# Reading a nanobody interface on a B30.2/SPRY domain

The nanobody in this run covered a mixed surface on a B30.2/SPRY domain-containing protein from Otomorpha: aromatic side chains on loops, next to strands carrying polar, charged and aliphatic residues. The structures are computed, and each outcome reflects a prediction of interface quality, not a measured affinity.

Target sequence: MTSSATANVILDPNTGNPFLVLSSDGRSVRTETHSEFESKRNHHEYQKKYKHQYNGWTCVQATEGYNKGKHYWEVDVKGKNDWRIGVVKESAPREGFSKLNTATGYWTLRLQLGHLVALTEPVTKLNQAPPSKIGVHLDYEKGKLTFYDAENRKHIYTFEEEFRETVYPVFGTVETEKPLRII

Starting nanobody: EVQLVESGGGLVQPGGSLRLSCAASGRTFSTFNMGWYRQAPGKGRELVAGIDIEIGIKGYADSVKGRFTISRDNAKNTLYLQMNSLRPEDTAVYYCAFGPELFYYGTTGFIAYWGQGTLVTVSS

Co-folded model of the target and the binder:
Amino acid sequence: MTSSATANVILDPNTGNPFLVLSSDGRSVRTETHSEFESKRNHHEYQKKYKHQYNGWTCVQATEGYNKGKHYWEVDVKGKNDWRIGVVKESAPREGFSKLNTATGYWTLRLQLGHLVALTEPVTKLNQAPPSKIGVHLDYEKGKLTFYDAENRKHIYTFEEEFRETVYPVFGTVETEKPLRII
Amino acid sequence: EVQLVESGGGLVQPGGSLRLSCAASGRTFSTFNMGWYRQAPGKGRELVAGIDIEIGIKGYADSVKGRFTISRDNAKNTLYLQMNSLRPEDTAVYYCAFGPELFYYGTTGFIAYWGQGTLVTVSS
């Protein structure tokens, strides 16, 4: 067990792509359904209104970023077939469909088409079954971001990086049925 | 702007084979994916097979695993779907798509590029 205090990660609705639906408690995110889209389409606007708003990728970041210390959070992804989870630095691009990997200030894992990868440059393919619960541990001073299968207490991947800016938890999803949920 | 042109559809007997092609032209994004979708009469459009261009991973709908193979010719910027052991249930209009995500619902479809579709009919 890590000695880090569990972070209170709350999603920032001002950063979320307009297609994302966030829960009222700020801990769950999914993509809007076709029915939800139909009811809102006369009000659907893509103009960026906020500093860190995603207007291409269906991503959202947390309200609180970190520039020191150790932080731990867990994400329920049971049953999901596609997701992105990790951290993004303050200055990284959020607009459009730019690359979201370590070269652009993203330290994230992705599940896509049944494959788990670390979005390094070039990408690192991970030979593990998709986990149902992900633990994320940030040690800012040591420059380590470590991912765990929290259910099985198993290490997945560690990014080693010299962080120089505030980093924010970041989440991406494309599915309407099963949300990402921060525990 | 991206343009997608499908070809290779037609009438085929059960158990037969077809190869669909999708030629892509125009501006592309290295972070976008390509996929084959199909729409049977009276049904919604469903993902058949997808490929992540950057990573090279491939995925298939359960109904076509082992029978269909998706591939890409980078030199020709062309996406293929090899369809073997065709069944009447495979009858549909097949669409090529290019976009940021392999789409599971309609709201992200307006940011994807679609071909006009090619009809595949599997009948005796």

Numbering runs sequentially along each chain, with no antibody scheme. At the start, the binder's CDR1 and CDR3 shared target W57 and F97, while CDR2 lay against target Q112, L113, H115 and V123. A script chose the changes, and each trial was built on and compared with the best design so far, called the working design.

## Trial 1: P100->T and Y104->I

In the binder's CDR3, P100 rested against target W57 and F97, and Y104 touched target V174. With both replaced, the design ranked lower.

No reliable pose emerged, so the new contacts are unknown. Proline stiffens a loop and stacks well against aromatic rings, which may explain the drop, but the two changes cannot be separated.

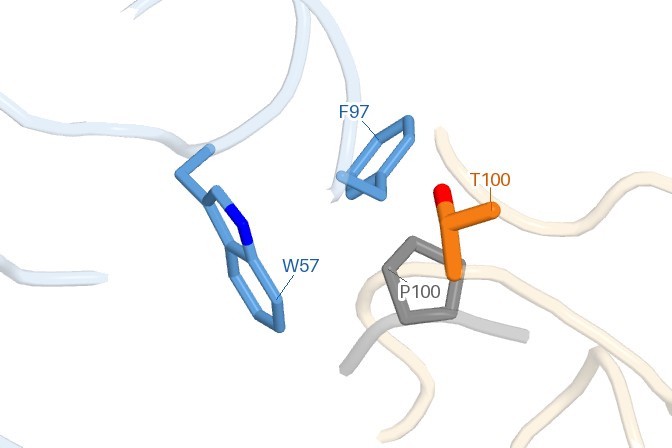
Binder P100->T near target W57 and F97, with the old side chain gray, the new one orange and target residues blue, as in all close-ups. The close-ups each come from a single predicted structure, whose polar contacts are dashed; the description keeps to bonds found in a majority of the models.

## Trial 2: T108->V

Binder T108, in CDR3, had no lasting contact with the target. Swapping its hydroxyl for a methyl left the ranking about level, and the change was dropped.

Valine reached target F19 and F37, while binder L102 lost touch with target L113. The gain and loss may have offset each other.

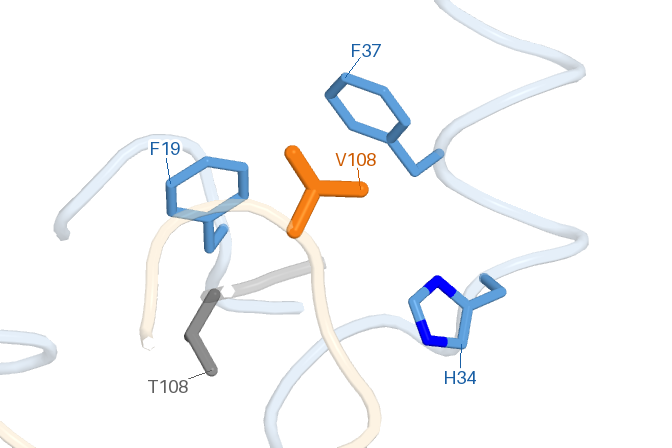
Binder T108->V with target F19, H34 and F37.

## Trial 3: S30->N and L102->I

Binder S30 in CDR1 made no steady contact, and L102 in CDR3 leaned on target L113. The modelled interaction got stronger, so this became the working design.

Neither new side chain held a contact. Elsewhere, binder Y104 gained target D82 and binder E101 lost target W57. A subtle loop adjustment is possible, but the contacts do not explain the gain.

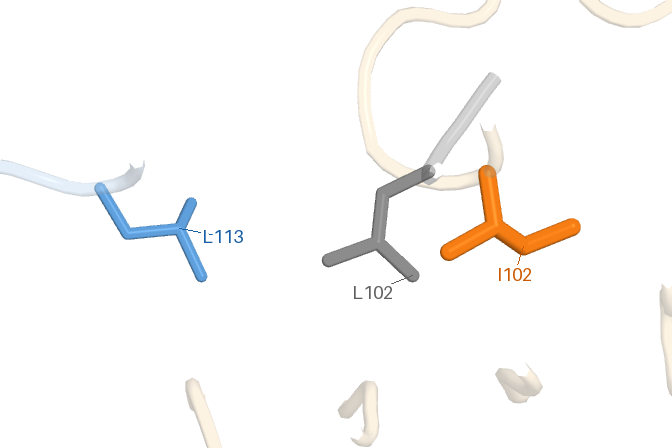
Binder L102->I beside target L113.

## Trial 4: T108->V

The same change was tried on the new working design, where binder T108 still had no regular partner. Again the ranking hardly moved, and threonine stayed.

Valine now met target F19, E32, H34 and F37. Extra contact with this patch apparently added little.

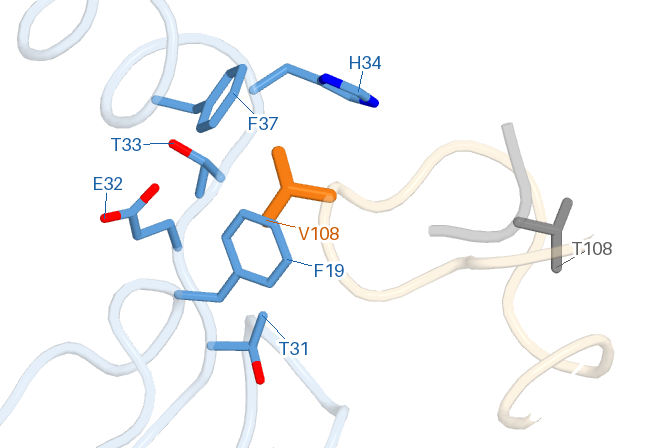
Binder T108->V with target F19, T31, E32, T33, H34 and F37, the old binder laid onto the new pose.

## Trial 5: Y104->I and G109->R

Binder Y104 hydrogen-bonded to the backbone of target N81 and lay against N81, D82, V174 and E175. Its CDR3 neighbor G109 had no steady contact. The pair ranked about the same and was not kept.

Isoleucine retained only target V174, while arginine touched target F19 and E32 and hydrogen-bonded to the E32 backbone. Arginine may have compensated, or the tyrosine's extra contacts may have mattered little.

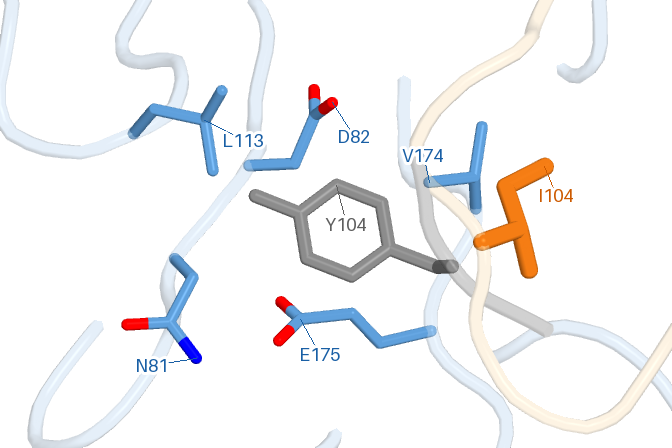
Binder Y104->I with target N81, D82, L113, V174 and E175.

## Trial 6: I55->A and Y104->K

Binder I55 in CDR2 sat against target R110, Q112 and V117, and Y104 bridged the target's N81 and V174 regions. This design ranked far lower.

Alanine only grazed target V117 and V123, and lysine kept just V174. The pose shifted, with binder Y105 taking up target N81 and E175 and binder P100 leaving target W57. Lost hydrophobic bulk at position 55 is a plausible cause, though lysine may share the blame.

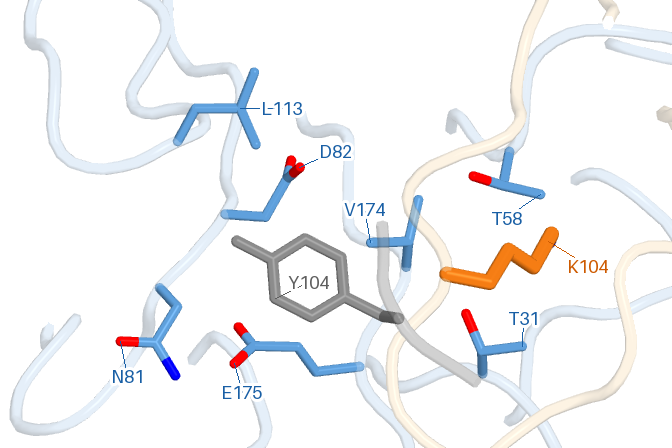
Binder Y104->K with target T31, T58, N81, D82, L113, V174 and E175.

## Trial 7: I57->L and F110->A

Binder I57 in CDR2 contacted target L113 and H115, whereas F110 in CDR3 had no consistent contact in the working design. The predicted interaction weakened.

Leucine held target H115 but lost L113, and alanine touched target F19. Isoleucine's branching may fit this spot better, although the change at 110 confounds that reading.

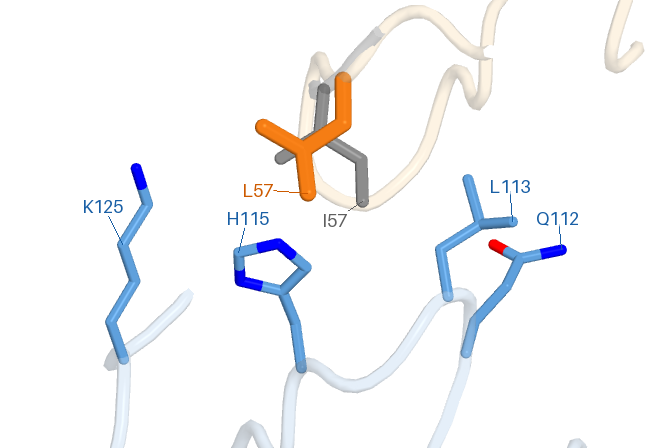
Binder I57->L with target Q112, L113, H115 and K125.

## Trial 8: E101->D and F110->M

Binder E101 in CDR3 formed a salt bridge with target R110, touched V174 and sat near the like-charged D82. Binder F110 lacked a steady partner. The ranking was essentially unchanged, and neither change was carried forward.

The shorter aspartate lost the salt bridge and stayed near target D82, while methionine reached target F19, T31 and T58. Either the bridge was worth little or the new packing covered its loss.

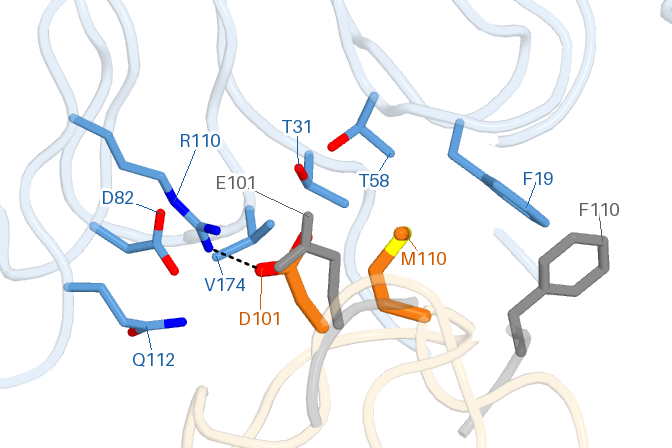
Binder E101->D and F110->M with target F19, T31, T58, D82, R110, Q112 and V174.

## Trial 9: Y104->K and F110->V

This trial replaced binder Y104, with its hydrogen bond to target N81, and the unengaged F110. It ranked below the working design.

Lysine kept only target V174, and valine found no partner. Binder P100 lost target W57, and binder E101 lost its bridge to target R110, suggesting that the effects spread along CDR3.

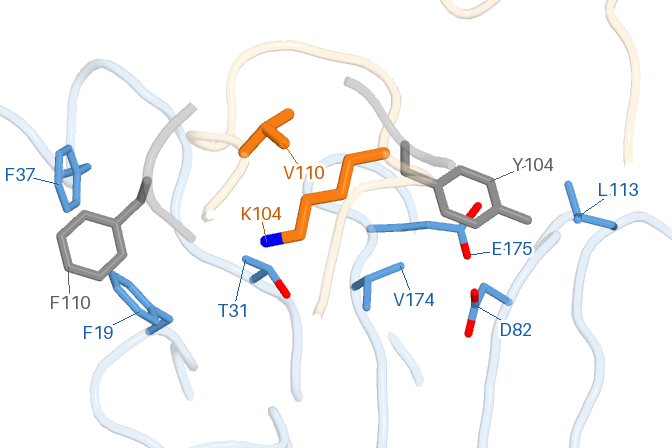
Binder Y104->K and F110->V with target F19, T31, F37, D82, L113, V174 and E175.

## Trial 10: E54->G and F110->S

Binder E54 in CDR2 made salt bridges with target R84 and R110 and touched L119, while binder F110 had no stable contact. The modelled interaction became much weaker.

The complex could not be placed with confidence. Glycine removes an acid from a basic patch and loosens the backbone, a likely cost, but the serine's share is unknown.

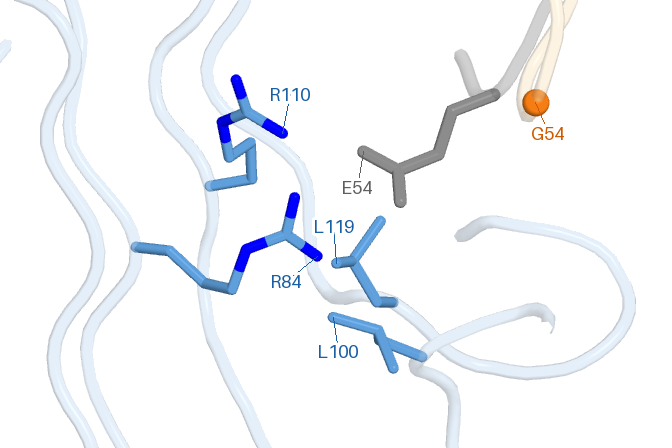
Binder E54->G with target R84, L100, R110 and L119.

## Trial 11: Y104->R and F110->L

Binder Y104, lying against target N81, D82, V174 and E175, was again changed along with the unpartnered F110. The result ranked lower.

Arginine touched only target V174, and leucine made no steady contact. The pose moved, with binder E101 trading target R110 for W57 and T58. Despite the nearby target acids, neither arginine nor lysine at 104 had formed a salt bridge, so their charge probably went unused.

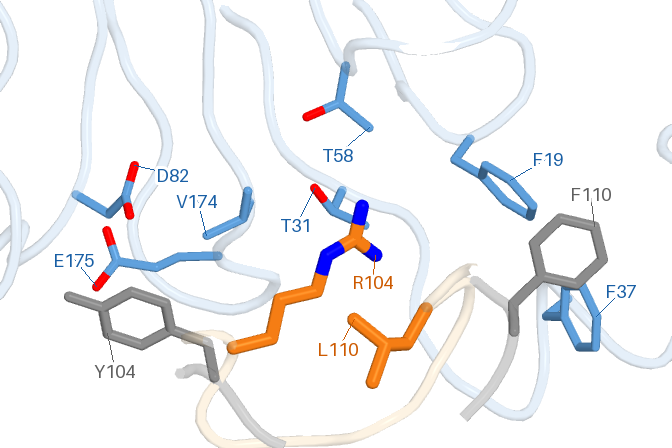
Binder Y104->R and F110->L with target F19, T31, F37, T58, D82, V174 and E175.

## Trial 12: N33->Y and I57->K

Binder N33 in CDR1 had no regular contact, and I57 rested on target L113 and H115. The design fell far down the ranking.

There was no dependable pose to inspect. A charge against target L113 could be costly, and tyrosine could be too bulky at 33, but neither was tested alone.

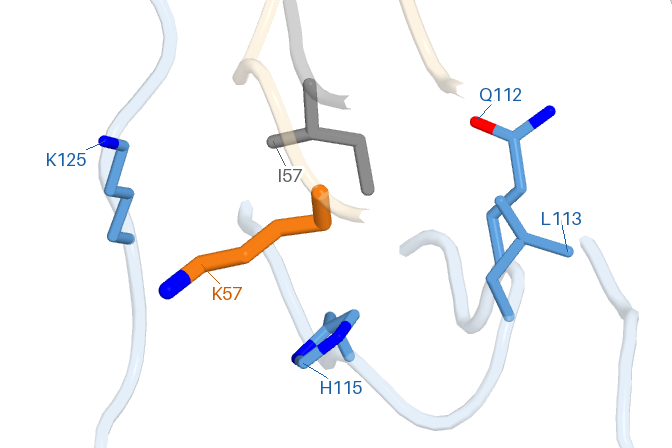
Binder I57->K with target Q112, L113, H115 and K125.

## Trial 13: T107->D and F110->P

In CDR3, binder T107 just brushed target T176, and F110 held no contact. The modelled interaction stayed about as strong, and the working design stood.

Aspartate touched target T33 and hydrogen-bonded to the H34 backbone, while proline skimmed target F19 and T58. Binder E101 gained target W57 and T58, but binder E54 lost target L119 and Y104 lost target D82. This looks like an even exchange.

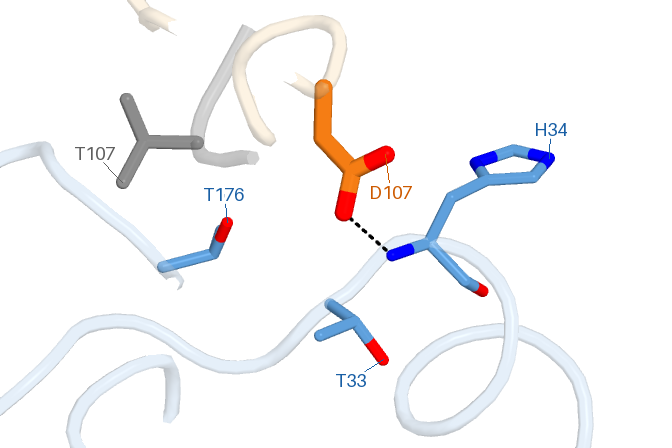
Binder T107->D with target T33, H34 and T176, the old binder laid onto the new pose.

## Trial 14: I55->L and G56->D

Binder I55 contacted target R110, Q112 and V117, and its CDR2 neighbor G56 had no steady contact. This pair ranked higher and entered the working design.

The pose shifted. Leucine settled on target V117 and V123 and made a backbone hydrogen bond to K125, which the aspartate lightly touched. Binder E54 left target R84, R110 and L119 for a salt bridge with K99, while binder E101 and I102 picked up target W57 and L113, respectively. The binder seems to have found a better seat, though neither change can claim it alone.

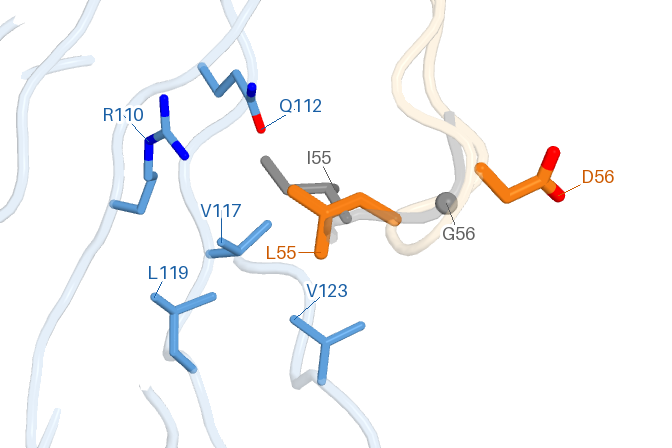
Binder I55->L and G56->D with target R110, Q112, V117, L119 and V123.

## Trial 15: I102->W and T107->I

In CDR3, binder I102 now touched target L113, and T107 touched target T31. Enlarging both weakened the predicted interaction.

Tryptophan reached target Q112 and L113, and isoleucine met target F19. However, binder L55 lost its bond to target K125, F103 lost target V174, and Y104 lost target D82. The added bulk may have pushed neighbors out of place.

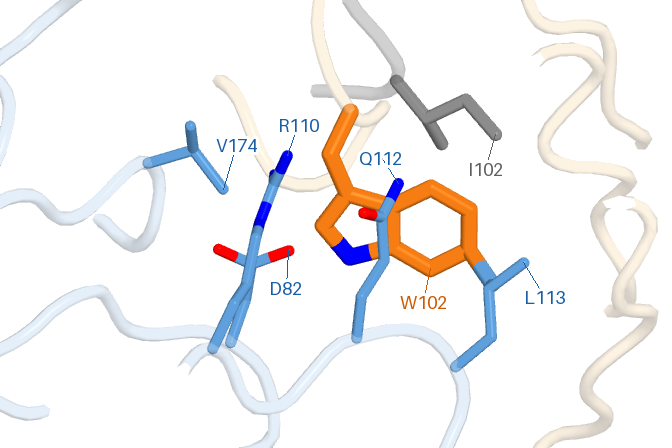
Binder I102->W with target D82, R110, Q112, L113 and V174.

## Trial 16: D52->E and D56->N

In CDR2, binder D52 hydrogen-bonded to target Q112, and D56 sat at the edge of target K125. The design ranked much lower.

Glutamate still touched target Q112 but lost the hydrogen bond, and asparagine had no lasting contact. Binder L55 also lost its bond to target K125, and binder I57 left target Q112. Though conservative, these changes probably upset a loop that depended on precise reach at 52, negative charge at 56, or both.

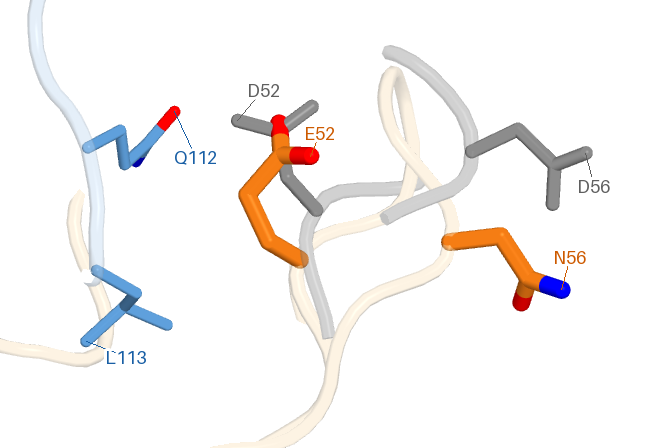
Binder D52->E and D56->N with target Q112 and L113.

## Trial 17: N33->L

Binder N33 in CDR1 still had no steady partner. With this single change the modelled interaction strengthened, and leucine was kept.

It packed against target L113. Binder N30 gained target F97 and binder D56 formed a salt bridge with target K125, although L55 lost its backbone bond to K125 and Y104 lost target N81. A medium-sized hydrophobic side chain likely suits target L113 better than an amide did.

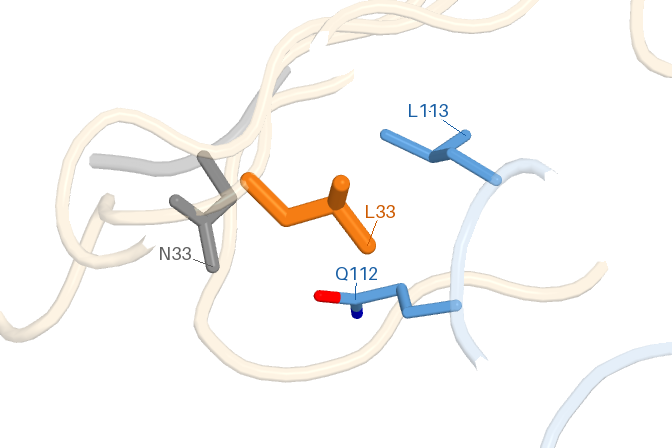
Binder N33->L with target Q112 and L113.

## What this target wants from a binder

The best design came from trial 17 and carried S30->N, N33->L, I55->L, G56->D and L102->I. It ranked far higher than the start, with a moderately confident predicted interface.

Final nanobody: EVQLVESGGGLVQPGGSLRLSCAASGRTFNTFLMGWYRQAPGKGRELVAGIDIELDIKGYADSVKGRFTISRDNAKNTLYLQMNSLRPEDTAVYYCAFGPEIFYYGTTGFIAYWGQGTLVTVSS

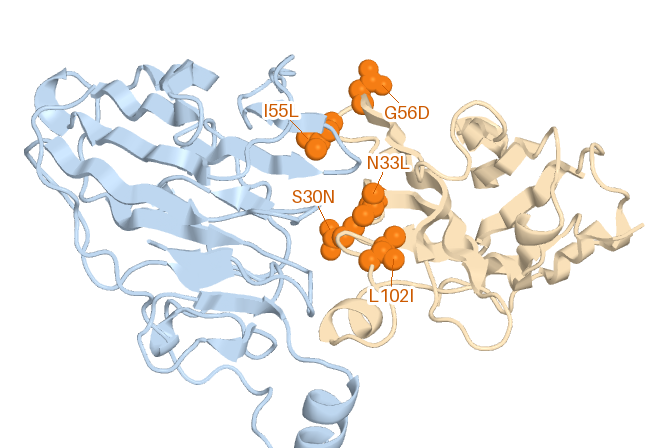
The whole final complex, with the target pale blue, the binder pale orange and side chains that differ from the start as orange spheres.

The predictions favor medium-sized aliphatic side chains around target L113, H115 and V123: leucine at binder 33 and 55, and isoleucine at 57. Only the benefit of L33 was isolated. They also favor acids in CDR2, with binder D52 hydrogen-bonding to target Q112, E54 pairing with target K99, and D56 pairing with target K125.

Target W57 and F97 were covered by binder N30, F32, P100, E101 and I111, so rings and nonpolar surface look suitable there. Binder E101 also bonded to target T58 and R110, although aspartate was tolerated alongside F110->M. Extra contacts from binder 107 to 110 around target F19 brought no clear predicted gain.

The predictions argue against lysine or arginine at binder 104, shrinking 54 or 55, and disturbing the D52 and D56 pair. They also cast doubt on threonine at 100, leucine or lysine at 57, and large aromatics at 33 or 102. All of these warnings come from paired changes, so each remains tentative for the individual residue.